A glutamate on a β-strand stood out among the largely nonpolar residues of the site on the target, the UPF0235 protein Cwoe_5214 from Actinomycetota. Every structure described here, and every gain, loss or lack of change, was computed rather than measured.

Target sequence: MGDLRVRLQPRAKRNEIVGERDGALVVRVTAPPVDGKANAALCRLLAKALGVAPSTVTVVRGQSARDKVVHVDAVETGVALHRLVDGT

Starting minibinder, 78 residues: SNAAREQAEFLRRMIRELSEGSSEEEKRAILREGMRRYPAIREFLEAAARASGGNQVLALFLLKQYLRARIARLEKQQ

Predicted starting complex, target first:
């Protein structure tokens, strides 16, 4: 799996994957942007949507910014997807 | 090579036509053509559908990420 650019919108009315803007996945979470709560909610939401364990989804850049980079290590669940992305 | 250039041009067209300015009919048509031309795109879409749990927004986002990576690889080989 590679890194995904994400634009996070905290304190939203609901958790949702909204769309894409400028090559970044737009994601809304209800959690506030404090003490890593919004980042944790982002990782849980993406993990659920991707069908992978929460521990495989981490924010690797932009921990304190709305524009982030999220790494997905989907070896256990998304091996075929990972190979297609990386094997080209 | 001409084949690599033609593939990169087609993949760029796919990214354009899968973007928010295109109708659902146009998006469906380019997906069908991509899967017909390049079996790897069909394999990726099937994997993305499983991984996304049926979330179409996420699946299309993953597909476009894959297409961008493939284009970059094709251009690096030239």
């Amino acid at each position: 799996m590679g890194d995904l650019r994400v634009r996070l919108q905290p304190r939203a009315k609901r958790n949702e994957i909204v769309g894409e803007r400028d090559g970044a996945l737009v994601v809304r979470v209800t959690a506030p942007p404090v003490d890593g709560k919004a980042n944790a909610a982002l990782c849980r939401l993406l993990a659920k949507a991707l069908g992978v364990a929460p521990s495989t989804v981490t924010v690797v850049r932009g921990q304190s910014a709305r524009d982030k980079v999220v790494h997905v290590d989907a070896v256990e669940t998304g091996v075929a997807l990972h190979r297609l992305v990386d094997g080209t | 090579s001409n084949a690599a250039r033609e593939q990169a041009e087609f993949l760029r067209r796919m990214i354009r036509e899968l973007s928010e300015g295109s109708s659902e009919e146009e998006k469906r048509a380019i997906l069908r053509e991509g899967m017909r031309r390049y079996p790897a795109i069909r394999e990726f879409l099937e994997a993305a559908a499983r991984a996304s749990g049926g979330n179409q927004v996420l699946a299309l986002f993953l597909l476009k990420q894959y297409l961008r990576a493939r284009i970059a690889r094709l251009e690096k080989q030239q």

That glutamate, target E20, formed salt bridges with K64 and R68 on the binder's helix 4. From the same helix, F61 lay against the target's strands, V57 met target V18 and G19, and L58 and L62 rested on target L50. On binder helix 3, F44 and A47 touched target L81. Each variant was made from the incumbent, the best design up to that point, and all edits were to the binder.

The first variant combined S19->T, in a loop with no steady target contact, with F61->Y and Y66->F on helix 4. F61 had touched target L4, E20, A24 and L25, and Y66 had touched target L84. Computed binding went down, and the starting design stayed. The variant could not be placed reliably on the target. A hydroxyl may have been unwelcome in the mostly nonpolar setting of position 61, but the edits were not separated.

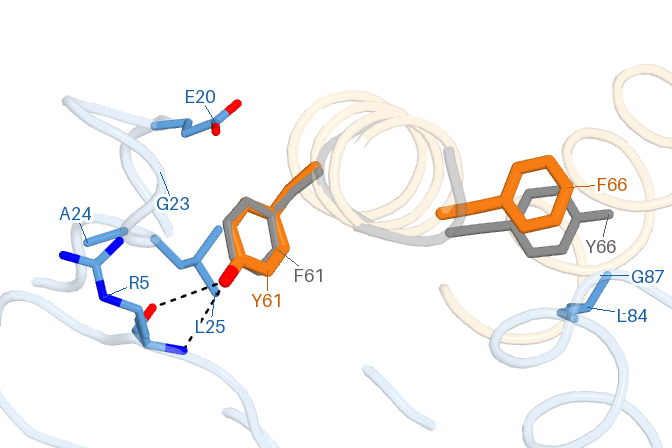
F61->Y and Y66->F near target E20, L25 and L84, with old side chains in gray, new ones in orange and target residues in blue. Throughout, dashed lines are the polar contacts of just the one model drawn; only those that persist from model to model count as bonds in the text.

N55->R lengthened a helix 4 residue that had only grazed target I17. It was predicted to strengthen binding greatly, and this variant became the incumbent. The arginine hydrogen-bonded to the backbone of target L84, and the binder shifted: its own E20 bonded to the backbone of target E20, A47 met target V85, and V57 reached target I17. The gain may have come from this resettling as much as from the arginine's bond.

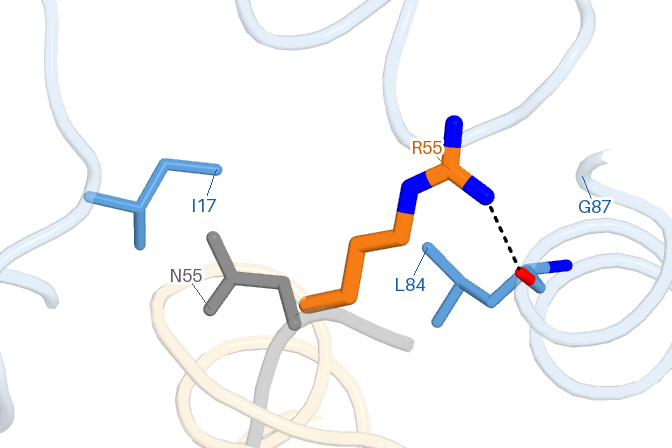
N55->R with target I17, L84 and G87.

F61->S and L62->Y changed neighbors on helix 4. F61 had covered target L4, E20, G23, A24 and L25, while L62 had touched target L4 and L81. Computed binding held about level, and the incumbent was kept. Serine hydrogen-bonded to target E20 and still touched L25, while tyrosine lay against target M1 and L4. Several contacts elsewhere were exchanged. The new interactions may have offset the loss of the phenyl ring.

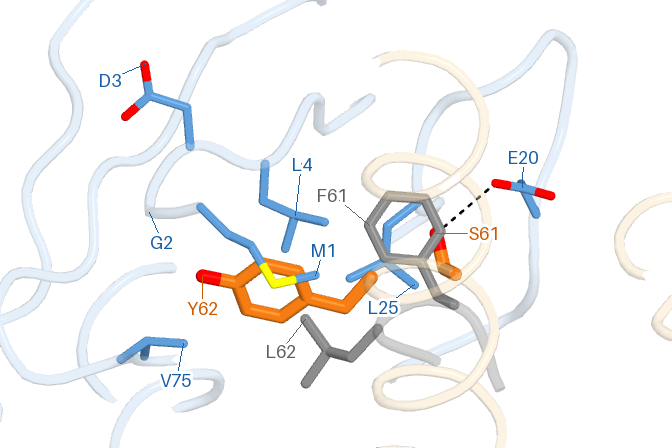
F61->S and L62->Y with target M1, L4, E20 and L25.

A59->T replaced a helix 4 alanine that had lightly brushed target L81 and L84. Computed binding fell sharply, and the edit was dropped. No dependable pose emerged. Threonine is polar, branches close to the backbone and favors helices less than alanine, any of which could have mattered.

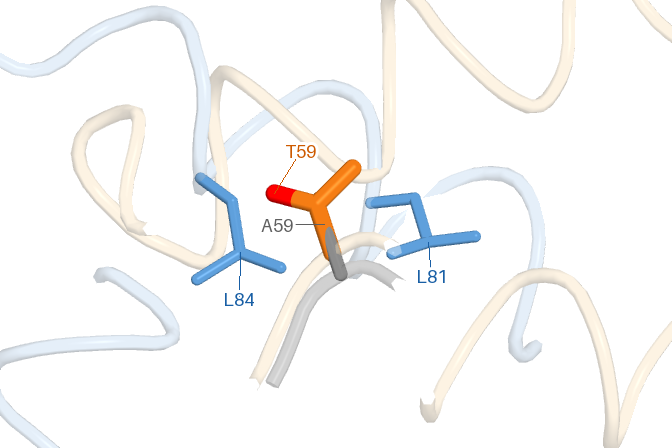
A59->T, overlaid on the earlier design's pose, beside target L81 and L84.

The next variant carried A47->E on helix 3 with R55->K and V57->I on helix 4. A47 had touched target V85, R55 had bonded to the backbone of target L84, and V57 had lain along target I17, V18 and G19. Computed binding went up, and all three edits entered the incumbent. Isoleucine kept the same strand contacts, lysine only skimmed target A49, and the glutamate had no steady partner. The binder shifted, bringing F44 onto target A80 and Y66 onto target L84. Fuller packing on the strand or the new seating could have helped, though no single edit could be credited.

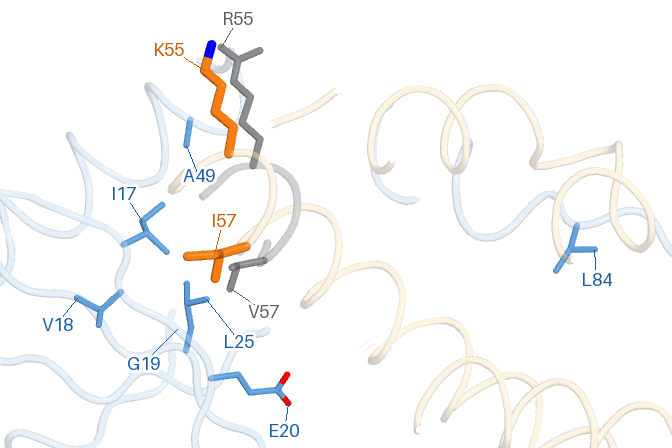
V57->I and R55->K with target I17, V18, G19, A49 and L84.

I41->A, at a loop position without a steady contact, came with L58->R and F61->Y on helix 4. L58 had sat against target I17, A49 and L50, and F61 on the patch around target L4 and L25. The set was predicted to weaken binding severely and was discarded. The complex could not be modelled with confidence. Putting a charge and a hydroxyl where nonpolar side chains had packed was a plausible cause.

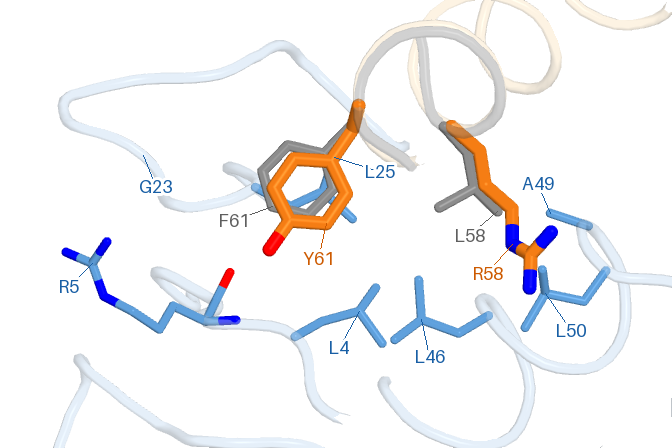
L58->R and F61->Y, overlaid on the earlier design's pose, with target L4, L25, L46, A49 and L50.

A4->L on helix 1 was paired with I57->P on helix 4. A4 had made no lasting contact, whereas I57 had covered target I17, V18 and G19. Computed binding dropped steeply, leaving the incumbent in place. There was no trustworthy pose to inspect. Proline was the likelier cause, since it lacks the backbone NH used in helical hydrogen bonds and offers less packing surface.

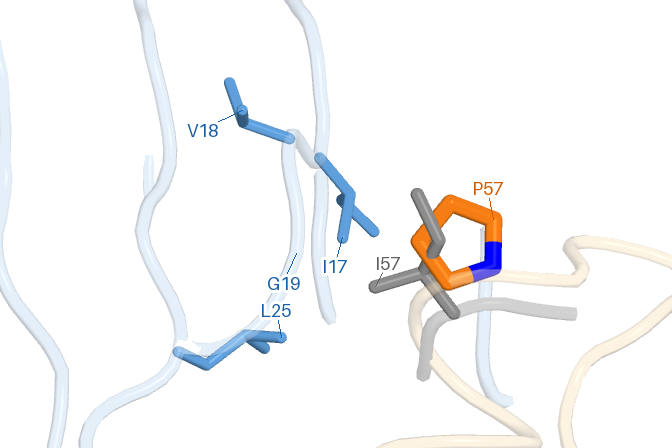
I57->P with target I17, V18, G19 and L25.

G54->Y, K64->R and Q65->K all fell on helix 4. G54 had just reached target I17, K64 had paired with target E20, and Q65 had hydrogen-bonded to the backbone of target D3. Computed binding went far down, and none was kept. Tyrosine lay on target I17 and L45, arginine preserved the salt bridge, and lysine touched target L4 without the backbone bond. Binder F61 also lost target G23. The missing bond or the added bulk at position 54 may have outweighed the new packing.

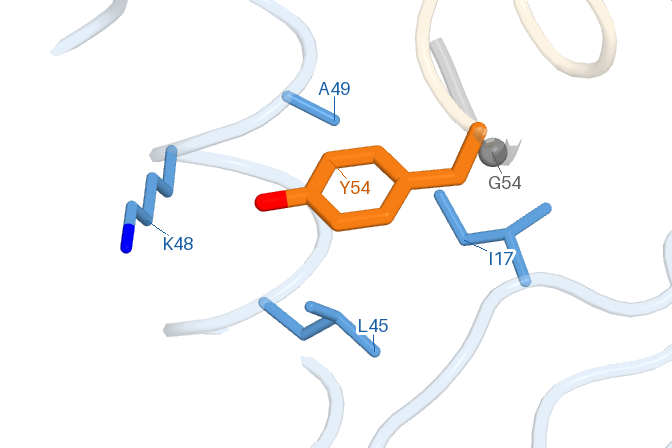
G54->Y with target I17, L45, K48 and A49.

A40->E altered a loop residue that had had no steady contact with the target. The edit was predicted to strengthen binding and was carried forward. E40 hydrogen-bonded through its backbone to target R83. An acidic side chain near that arginine may also have been favorable, although no salt bridge appeared.

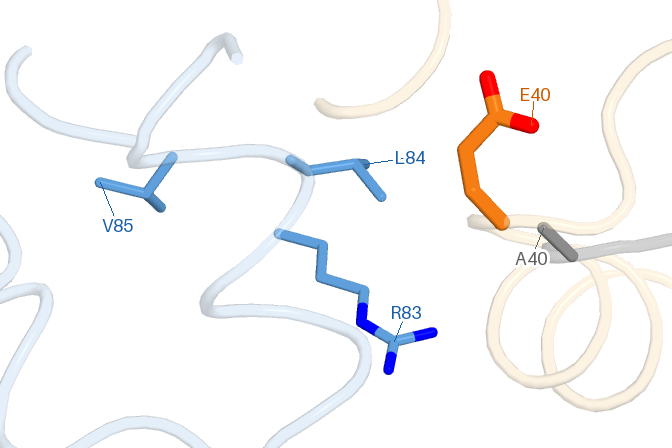
A40->E with target R83, L84 and V85.

K55->R restored arginine where lysine had been in marginal contact with target A49. Computed binding went down, so lysine stayed. Arginine bonded to the backbone of target A49 and touched L81, and binder I57, A59 and L62 gained contacts with target V18, L81 and V85, respectively. These additions did not explain the decline.

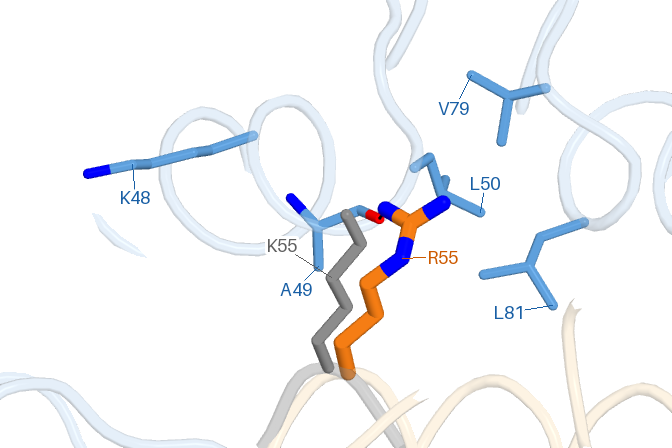
K55->R with target A49, L50, V79 and L81.

K55->R was then combined with A4->L, changing both the lysine beside target A49 and the helix 1 alanine that lacked a target partner. The pair was predicted to weaken binding and was set aside. Leucine made no steady contact, and arginine again bonded to the backbone of target A49. Binder E43 also gained a salt bridge to target R83, so once more added contacts were a poor guide to the outcome.

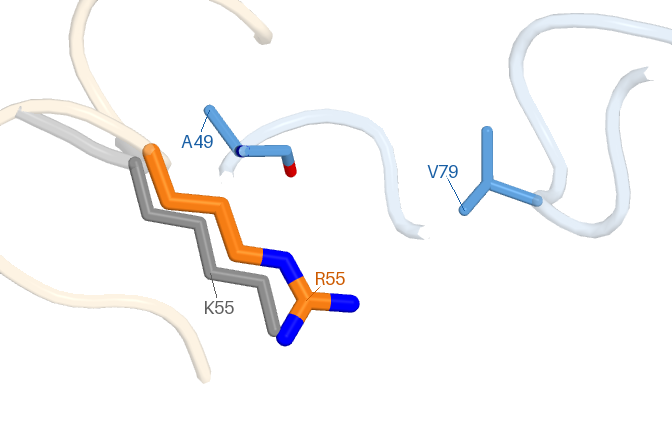
K55->R with target A49 and V79.

R73->K swapped one basic residue for another late in helix 4, where arginine had brushed target G87 and T88. Computed binding was essentially unchanged, and the incumbent stood. Lysine held no steady contact, while binder Y66 picked up target G87. The arginine's touch on the target's tail probably contributed little.

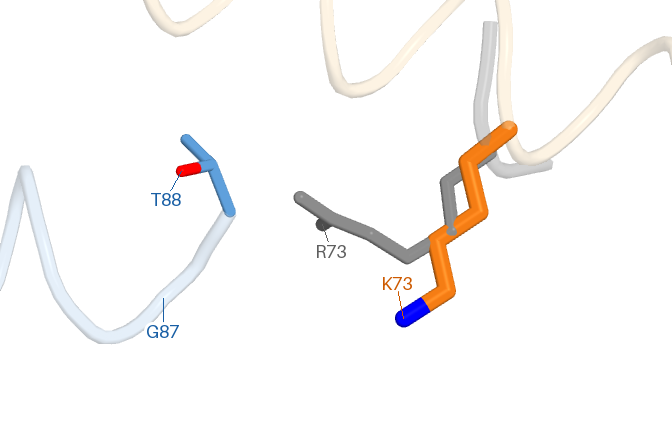
R73->K with target G87 and T88.

I41->L and G54->W changed a loop residue that by now rested on target L84 and the helix 4 glycine that grazed target I17. Computed binding declined, and neither edit was retained. Tryptophan lay on target I17 and A49, but leucine found no steady partner. The binder moved, with L58 losing target I17 and F61 losing target G23. As with tyrosine, a large ring at position 54 may have displaced its neighbors, though neither ring was tested alone.

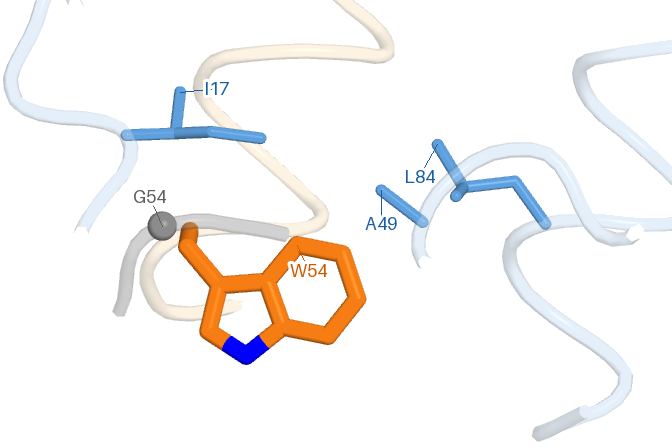
G54->W with target I17, A49 and L84.

E43->I on helix 3 accompanied F61->L and L62->F on helix 4. E43 had skimmed target A80, F61 had occupied its strand patch, and L62 had touched target M1 and L4. A large fall in computed binding ruled the variant out. Its placement on the target was uncertain. Exchanging the shapes at positions 61 and 62 may have spoiled the fit even though both stayed hydrophobic.

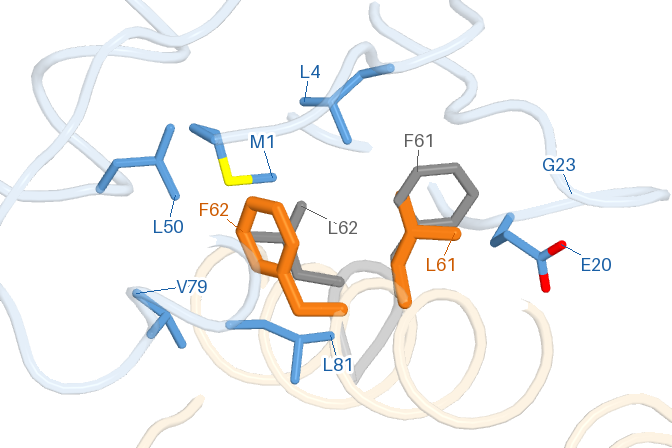
F61->L and L62->F with target M1, L4, E20, G23 and L81.

R70->N removed a charge from helix 4 at a position with no steady target contact in the incumbent. Computed binding went down, and arginine was retained. Asparagine made no contact either, so the interface offered no explanation. Its weaker preference for helices was one possibility.

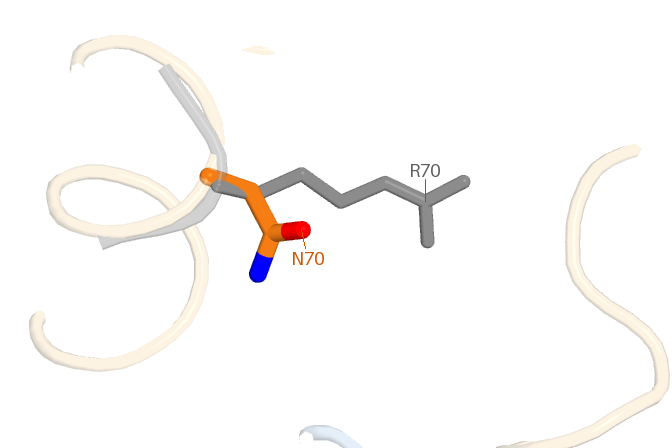
R70->N, with no target residue near enough to be drawn.

I57->A trimmed the helix 4 side chain lying on target I17 and G19. This was predicted to weaken binding, and isoleucine stayed. Alanine kept only target I17. Binder F61 lost target G23 and Q65 lost its bond to target D3, although E43 gained a salt bridge to target R83. The larger side chain probably helped seat the helix along the strands.

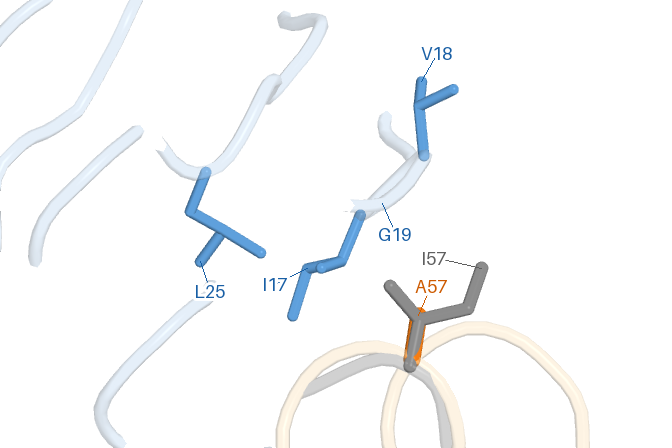
I57->A with target I17, V18, G19 and L25.

F61->W enlarged the ring that had covered target L4, E20, G23, A24 and L25. Computed binding went down a long way, and the incumbent was unchanged. Tryptophan kept those partners and added a hydrogen bond to the backbone of target G23. However, the binder shifted, and L62 lost target L4 while Q65 lost its bond to target D3. The indole seemed to fit only at its neighbors' expense.

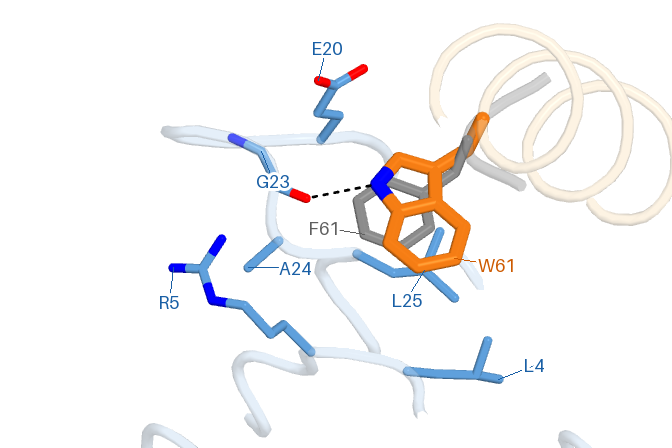
F61->W with target L4, E20, G23, A24 and L25.

K55->R was paired with A59->L one turn along helix 4. Lysine had grazed target A49, and the alanine no longer had a steady contact. Computed binding rose, making this variant the incumbent. Arginine bonded to the backbone of target A49, leucine lightly touched target L50, and binder L58 gained target L46. Because K55->R alone had lowered computed binding in the same incumbent, adding leucine made the difference, perhaps by firming up the helix or the packing around L58. Whether it would have helped without arginine was not tested.

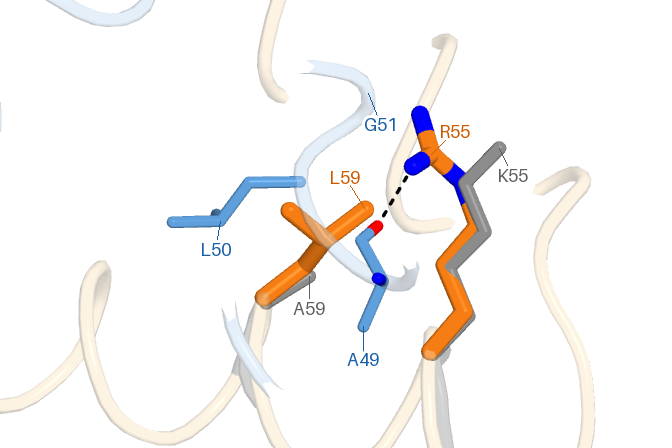
K55->R and A59->L with target A49, L50 and G51.

That variant was the best overall, with a confidently modelled interface and computed binding far above that of the start. It carried A40->E, A47->E, N55->R, V57->I and A59->L.

Final sequence: SNAAREQAEFLRRMIRELSEGSSEEEKRAILREGMRRYPEIREFLEEAARASGGRQILLLFLLKQYLRARIARLEKQQ

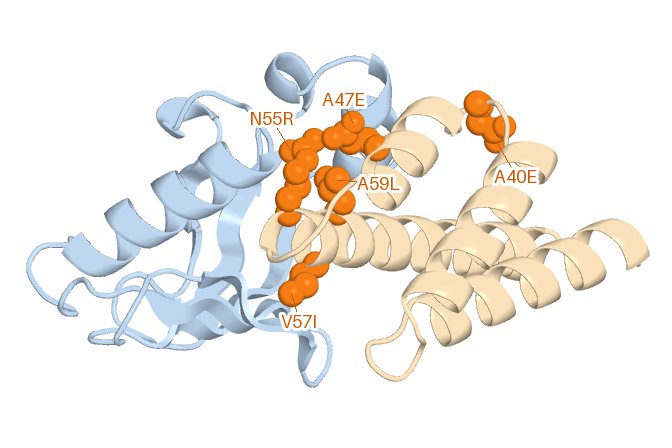
The whole final complex, with the target in pale blue, the binder in pale orange and side chains that differ from the start as orange spheres.

The predictions favored a binder with a closely fitted nonpolar face on helix 4: isoleucine at 57 against target I17 and G19, leucine at 58 against target I17, L46, A49 and L50, and phenylalanine at 61 on the patch around target L4 and L25. Beside this face, binder I41, F44, L63 and Y66 gathered around target L84. Polar contacts framed the packing, with basic K64 and R68 pairing with target E20, Q65 bonding to the backbone of target D3, and the backbone of E40 bonding to target R83. Arginine at 55 depended on context, doing far better than the original asparagine but later beating lysine only alongside leucine at 59.

The predictions disfavored tryptophan at 61, alanine at 57, threonine at 59 and asparagine at 70, each tested alone. Proline at 57, arginine at 58, large rings at 54, and tyrosine or leucine at 61 appeared only in losing combinations, so the case against each was less direct. Several variants added contacts and still lost computed binding, which suggested that an edit was best judged by how it left the whole helix seated on the target.